# Redesigning a nanobody against a phosphocarrier protein

The target was a phosphocarrier protein from Bacillaceae: MSESISQTIKIQLSDAQTIMDLSQLIQKYDAEIFLKKNVHGSMMEANLKSILGLINLQLQGNDEVTVVCEGPDAKEALEALKDFLKQQ

The starting nanobody, numbered sequentially along its chain: QVQLVESGGGLVQAGGSLRLSCAASGFIFRDHIEGWYRQAPGKQRELVAAITSGGYADYADFVEGRFTISRGNAKNTVYLQMNSLSVEDTAVYYCATIPILEGLSIRHYWGQGTQVTVSS

Co-folded model of the target and the binder:
């Protein structure tokens, strides 16, 4: 039953979106959700169900990130994350 | 201005305990994640523990249950209780604060650090 899907996107952050907003969105889904970001040849990863993981990733506008969702609602979670991270 | 002042460091024998404190001012404490980081000579600064305003805490794997982070929201203070210390825990320990309502960009504000030295 567990499904793993991923997609690489270029993010567009706005001043209206906060870390708290992202955390609340993530909590709507059962899937595990990860962001992966390549920084100078090193792959950095954050588990979005743990807001503490995000503090080491240091997301910035126009970053290219890979969203990985694993679980029963992984497709719905991926689409919601894409909409959130691409909004302006 | 964000101000973080660490205290409680010092020299301790292996197997001993220390309690670090960090007094915070210049921001709305409950709108921030608080953390403890450490840096040993020649190493990168690394996360030790972090805690949300609601009390959810997370720890680096090397802590192995020996440390406890806590926060007193009424006192604008974050604590790190360190037990069963070993020489590998010797480092400068830094308090850090991270706003969570200022967009999605992650920004750390740092204290000046407190030295912890564990002797064998």
């Amino acid at each position: 039953m567990s499904e793993s899907i991923s997609q690489t996107i270029k993010i567009q952050l706005s001043d209206a979106q906060t870390i708290m907003d992202l955390s609340q969105l993530i909590q709507k889904y059962d899937a595990e959700i990860f962001l992966k970001k390549n920084v100078h040849g090193s792959m950095m990863e954050a588990n979005l169900k743990s807001i503490l993981g995000l503090i080491n990733l240091q997301l910035q506008g126009n970053d290219e990130v890979t969203v990985v969702c694993e679980g029963p609602d992984a497709k719905e979670a991926l689409e919601a994350l894409k909409d959130f991270l691409k909004q302006q | 201005q964000v101000q973080l002042v660490e205290s409680g460091g010092g020299l301790v024998q292996a197997g001993g305990s220390l309690r670090l404190s960090c007094a915070a001012s210049g921001f709305i404490f409950r709108d921030h994640i608080e953390g403890w980081y450490r840096q040993a000579p020649g190493k990168q600064r690394e996360l030790v523990a972090a805690i949300t305003s609601g009390g959810y805490a997370d720890y680096a794997d090397f802590v192995e249950g020996r440390f406890t982070i806590s926060r007193g929201n009424a006192k604008n203070t974050v604590y790190l209780q360190m037990n069963s210390l070993s020489v590998e825990d010797t480092a400068v320990y830094y308090c850090a604060t991270i706003p969570i309502l200022e967009g999605l960009s992650i920004r750390h504000y740092w204290g000046q650090g407190t030295q912890v030295t564990v002797s064998s």

All structures and effects on binding below were inferred by computation, not measured.

## 1. G103R + L104G

With G103R + L104G, the binder was predicted to hold the target less firmly. In the starting CDR3 loop, G103 formed a backbone hydrogen bond with target I19, while L104 nestled among target L13, Q17, T18, I19, L22 and F84. The mutant could not be placed reliably. Losing the leucine's packing or the glycine's flexibility may have been responsible.

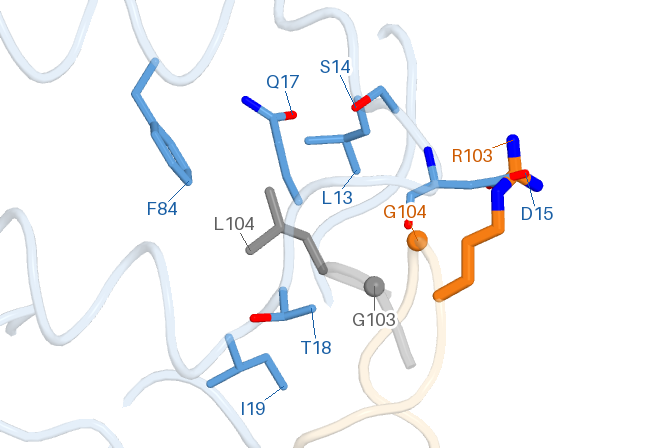
G103R + L104G overlaid on the earlier pose near target L13, Q17 and I19, with old side chains gray, new ones orange and target residues blue. In every panel, a dashed line is a polar contact in that particular model; the text counts only contacts that most of the models share.

## 2. A57F + L104K

As a result of A57F + L104K, predicted affinity was lost. Binder A57, in CDR2, had only grazed target L52, whereas L104 had occupied a largely hydrophobic patch. No dependable arrangement emerged. A charged lysine probably suited that patch poorly, though the bulky phenylalanine could also have interfered.

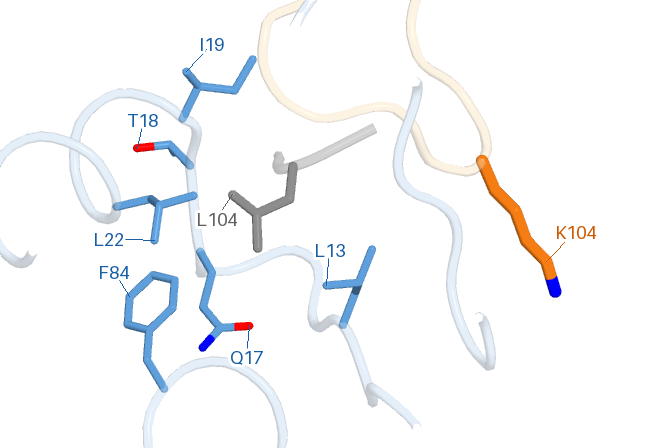
L104K overlaid on the earlier pose near target L13, I19, L22 and F84.

## 3. D58F + G103Y

D58F + G103Y yielded a binder expected to grip less firmly than the incumbent, still the starting design. Aromatic rings replaced an aspartate resting against target L52 and a glycine bonded to the target's backbone. Either might have crowded the interface, but the mutant's position was too uncertain to tell.

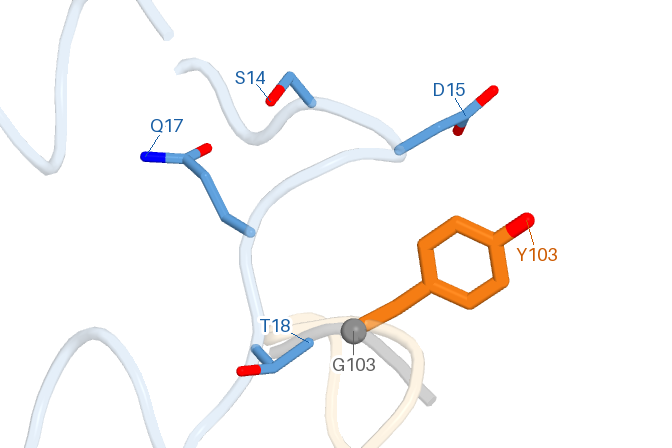
G103Y with target S14, D15, Q17 and T18.

## 4. Y56R + I100V

Of the incumbent and the Y56R + I100V mutant, the better predicted binder was the mutant. In CDR2, Y56 had merely brushed target L52. The arginine, a long hydrogen-bond donor, reached the backbone of target K49 and lay against target I51. Binder D58 also gained a hydrogen bond to the backbone of target I51.

In CDR3, valine kept isoleucine's packing and backbone bonds with target I19 and M20. The new contacts clustered around the arginine, but the replacements were not tested separately here. Both were carried forward.

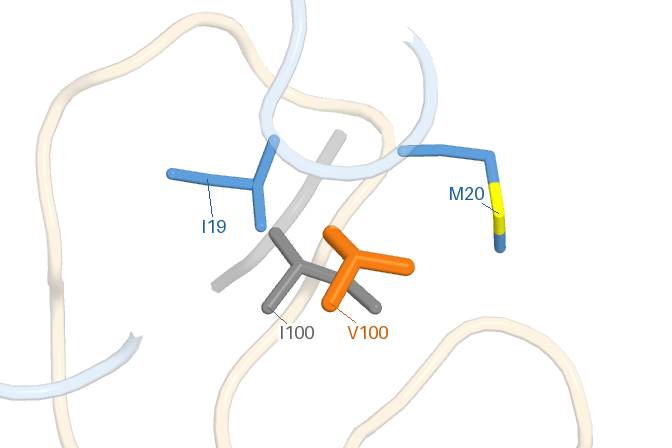
I100V with target I19 and M20.

## 5. L101I + G103R

With L101I + G103R, the modelled association seemed to deteriorate sharply. Binder L101 had leaned on target M20, and G103 had bonded to the backbone of target I19. The mutant found no convincing fit, perhaps because branching at 101 or a side chain at 103 disturbed the loop's shape.

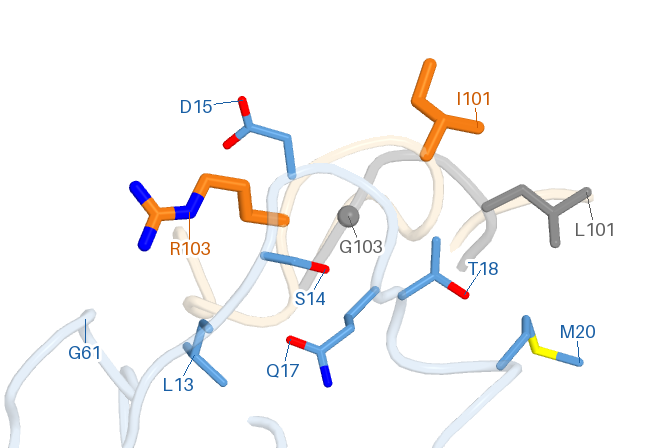
L101I + G103R with target D15, Q17, T18 and M20.

## 6. E102P

With E102P, the binder was predicted to hold the target more firmly, and this mutant became the incumbent. The glutamate had made no consistent contact, and proline only skimmed target D15, Q17 and T18. Proline may have helped by stiffening CDR3 or by removing a negative charge near target D15.

Contacts shifted elsewhere too. Binder T52 met target M20, while R56 gained a hydrogen bond to target S23 and packing against target Q27. Binder D58 lost its bond to target S50 and its packing against target L52, and V100 lost its backbone bond to target I19.

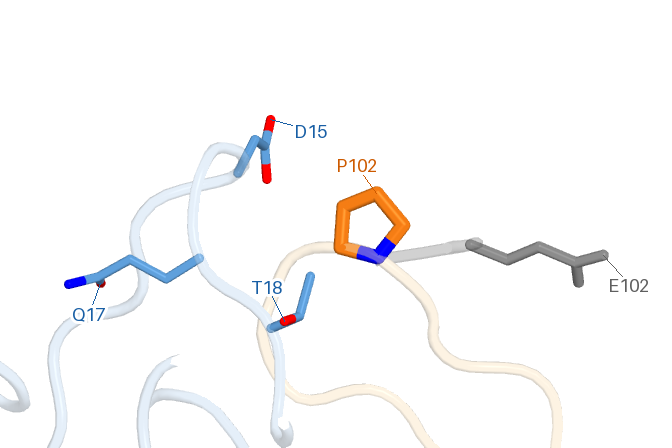
E102P near target D15, Q17 and T18, with the old binder overlaid on the new pose.

## 7. R56A

As a result of R56A, much predicted affinity was lost. The arginine had hydrogen-bonded to target S23 and the backbone of target K49 while touching target Q27 and I51. Alanine has neither the reach nor the side-chain donors for this, which probably explains why no well-defined complex emerged.

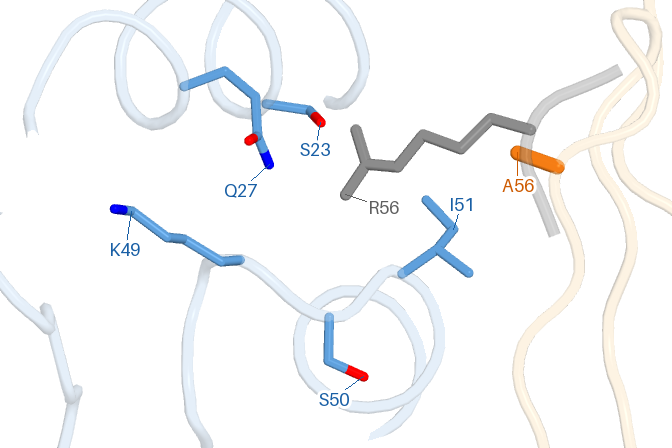
R56A with target S23, Q27, K49 and I51.

## 8. D58G + P102L

D58G + P102L yielded a binder computed to grip far less firmly than the incumbent. It removed both the aspartate that touched and hydrogen-bonded to target I51 and the proline that may have braced CDR3. With the mutant's placement unresolved, either loss could have mattered.

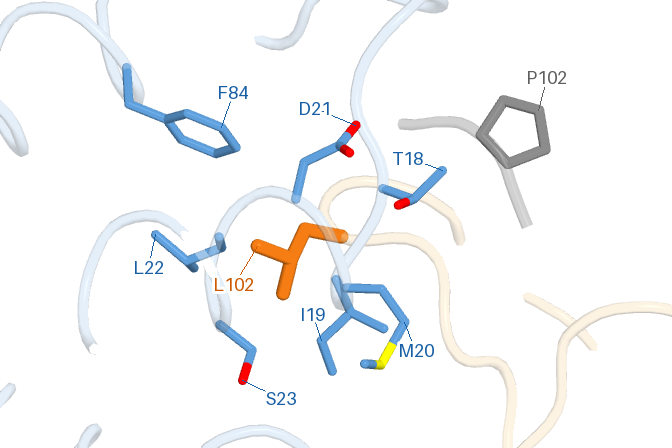
P102L overlaid on the earlier pose near target T18, I19 and M20.

## 9. R56K + P102G

Between the incumbent and R56K + P102G, the better predicted binder was the incumbent, by a wide margin. The mutant had no trustworthy binding geometry. Lysine kept the charge but may not have bridged target S23 and K49 as arginine's branched tip did, and glycine may have loosened CDR3.

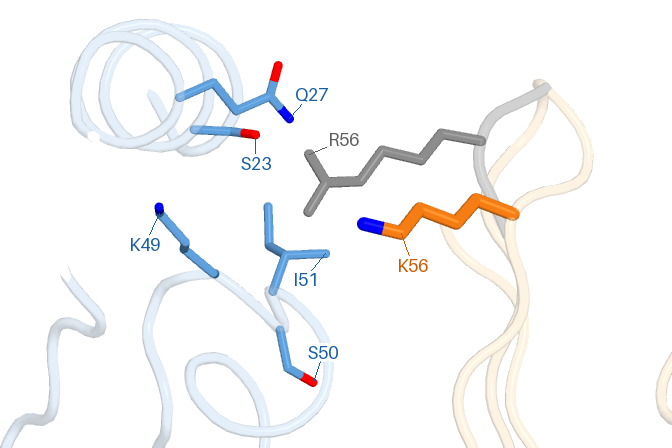
R56K with target S23, Q27, K49 and I51.

## 10. G103Q + L104N

With G103Q + L104N, the computed association seemed to weaken greatly. Both original residues had formed backbone bonds with target Q17, and L104 had sat against target L13, T18 and L59. Polar amides plausibly spoiled this close, partly hydrophobic fit, although the mutant's own contacts could not be established.

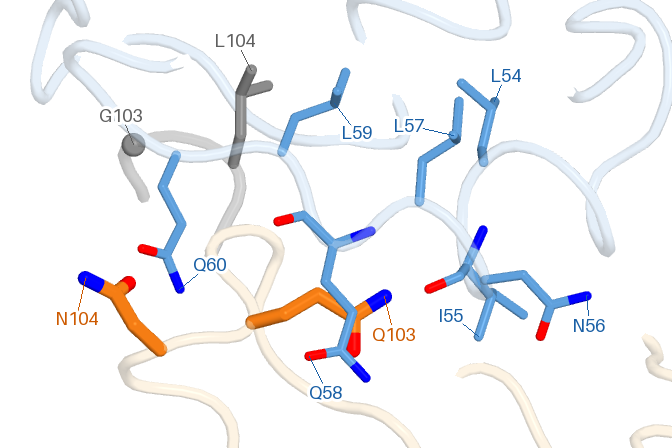
G103Q + L104N overlaid on the earlier pose near target I55, Q58 and L59.

## 11. L101S

With L101S, the binder was expected to hold the target far less firmly. Leucine and serine alike made only glancing contact with target Q17 and T18, and binder D58 even gained packing against target L52. The contacts did not explain this loss.

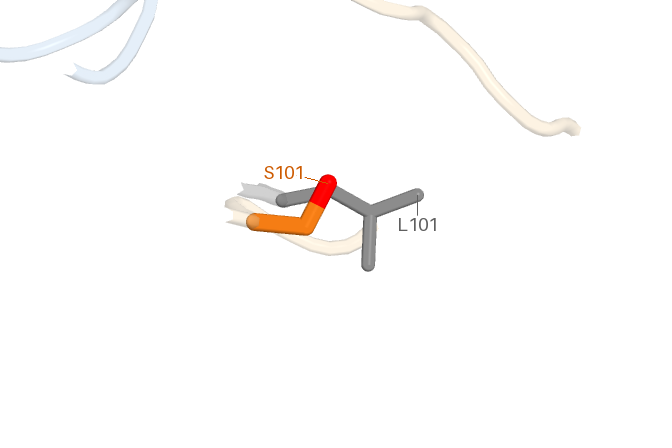
L101S, with no target residue near enough to be drawn.

## 12. P99E + I106L

As a result of P99E + I106L, predicted affinity was gained, and both CDR3 replacements joined the incumbent. Binder I106 had only grazed target I19, I55 and Q58, whereas leucine settled against target I19 and I55. Its different branching may have suited these hydrophobic neighbours. Binder T52 and R56 meanwhile lost their packing against target I51.

Position 99 made no consistent contact before or after, but an indirect contribution from the glutamate could not be excluded.

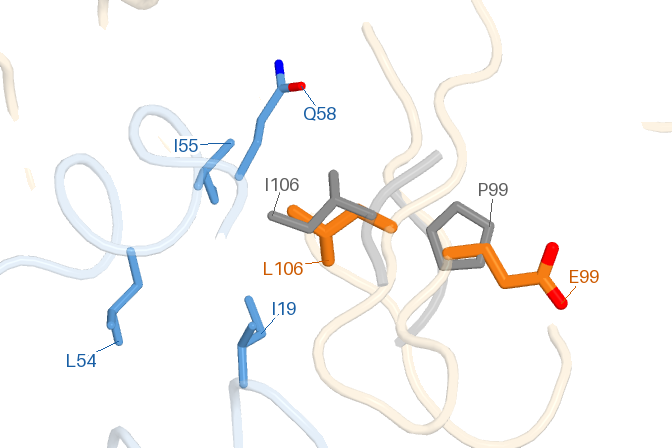
P99E + I106L with target I19, L54, I55 and Q58.

## 13. T52I + L104D

T52I + L104D yielded a binder predicted to grip much less firmly than the incumbent. Binder T52 had touched target M20, and L104 had lain among target L13, T18, I19 and L59. The mutant could not be positioned with confidence. Burying aspartate's charge there would probably be costly, though T52I may have shared the blame.

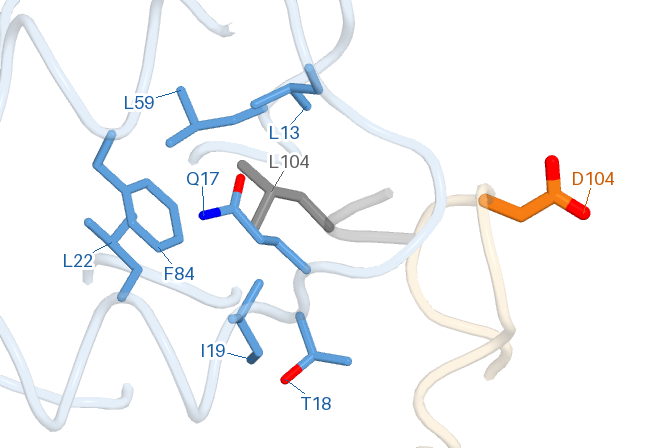
L104D overlaid on the earlier pose near target L13, I19 and L59.

## 14. D58E + V100A

Of the incumbent and D58E + V100A, the better modelled binder was the incumbent. The longer glutamate added hydrogen bonds to target S50 and the backbone of target L52. However, alanine only brushed target T18 and M20, where valine had packed. Binder T52 also let go of target M20, and R56 of target S23 and Q27. These losses may have outweighed the new bonds.

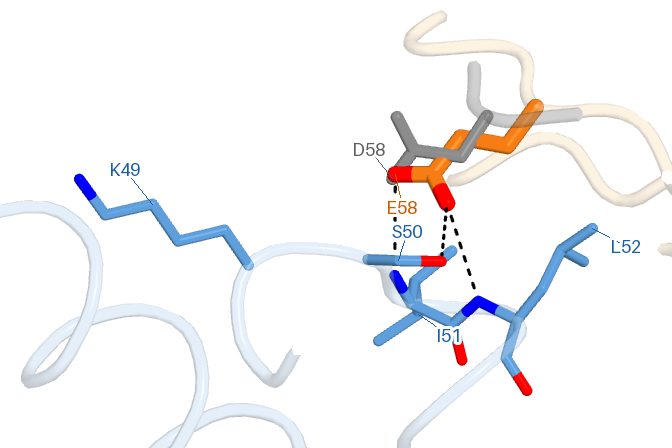
D58E with target K49, S50, I51 and L52.

## 15. Y59E

With Y59E, the predicted association seemed to hold, and the incumbent stayed. Both side chains scarcely reached target L52, suggesting a peripheral position with room for a charge. Binder D58 gained packing against target L52, while R56 lost it against target Q27.

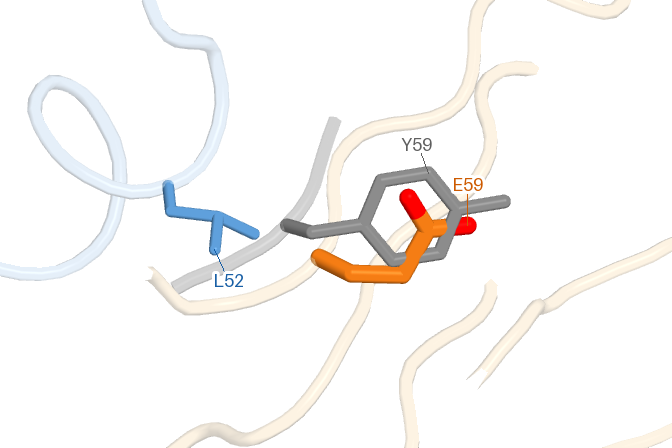
Y59E with target L52.

## 16. T52M

With T52M, the binder was computed to hold the target about as firmly. Methionine kept threonine's contact with target M20 and also reached target I51. The flexible hydrophobic chain apparently fitted without clear benefit, and it was not carried forward.

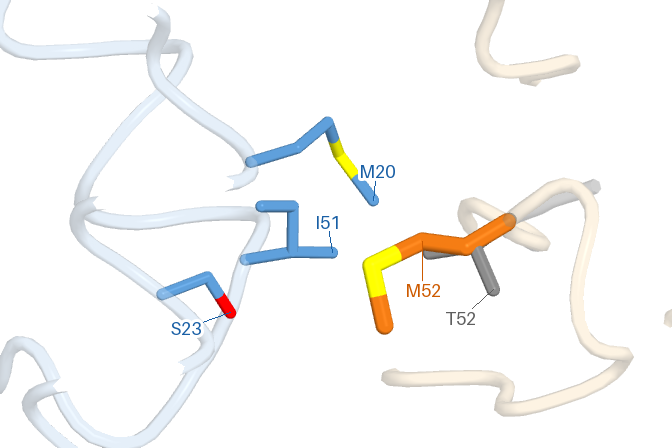
T52M with target M20, S23 and I51.

## 17. D31E + L104I

As a result of D31E + L104I, modelled affinity was lost. In CDR1, glutamate pressed against target M20, which aspartate had only skimmed. Isoleucine kept the backbone bond to target Q17 and most of leucine's packing, but traded target T18 for I11. Binder T52 left target M20 and, along with R56, met target I51. These mixed changes gave no clear explanation.

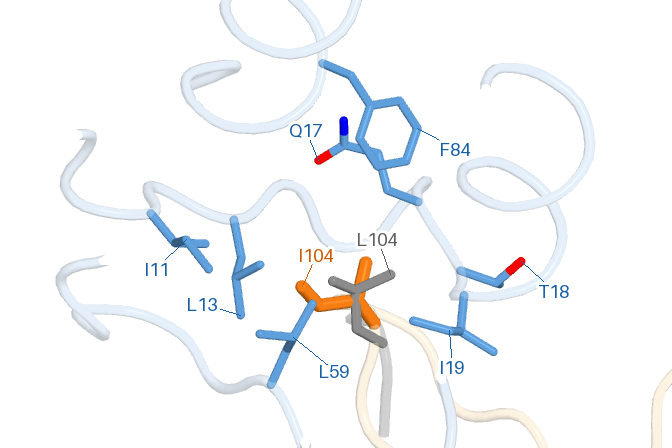
L104I with target I11, L13, T18, I19 and L59.

## What the predictions favor

The best design was mutant 12, carrying Y56R + P99E + I100V + E102P + I106L: QVQLVESGGGLVQAGGSLRLSCAASGFIFRDHIEGWYRQAPGKQRELVAAITSGGRADYADFVEGRFTISRGNAKNTVYLQMNSLSVEDTAVYYCATIEVLPGLSLRHYWGQGTQVTVSS

It was predicted to bind far better than the starting nanobody, with moderate confidence in its modelled interface.

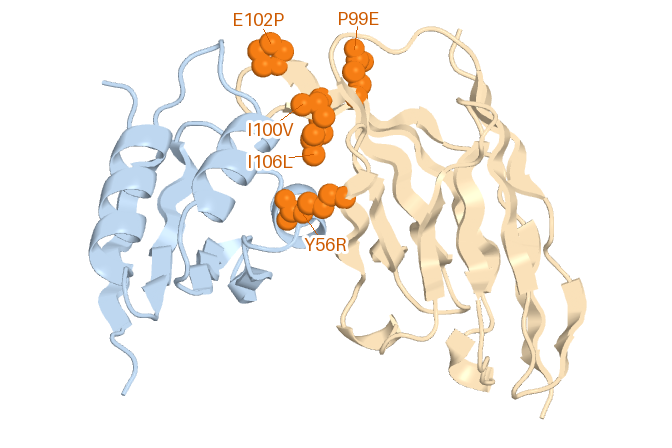
The final complex, with the target pale blue, the binder pale orange and side chains that differ from the start as orange spheres.

In CDR3, the predictions favored aliphatic side chains on the target's hydrophobic surface: L104 against target L13, I19 and L59, L106 against target I19 and I55, and V100 against target T18 and M20. Binder G103 and L104 bonded to the backbone of target Q17. Proline at 102 and leucine at 101 mattered despite little direct contact, possibly by shaping the loop.

In CDR2, they favored arginine at 56, bridging target S23 and the K49 backbone, alongside D58 bonded to target I51. Binder position 52 accepted threonine or methionine, and 59 tyrosine or glutamate. Binder I33, L47 and I98, never varied, added hydrophobic packing around target I55.

The predictions argued most directly against trimming binder R56 to alanine or L101 to serine. Every mutant that altered binder D58, G103 or L104 also fared worse, although each carried two replacements. The cautious reading is to keep all three, and especially to avoid bulk at 103 and polar or charged side chains at 104.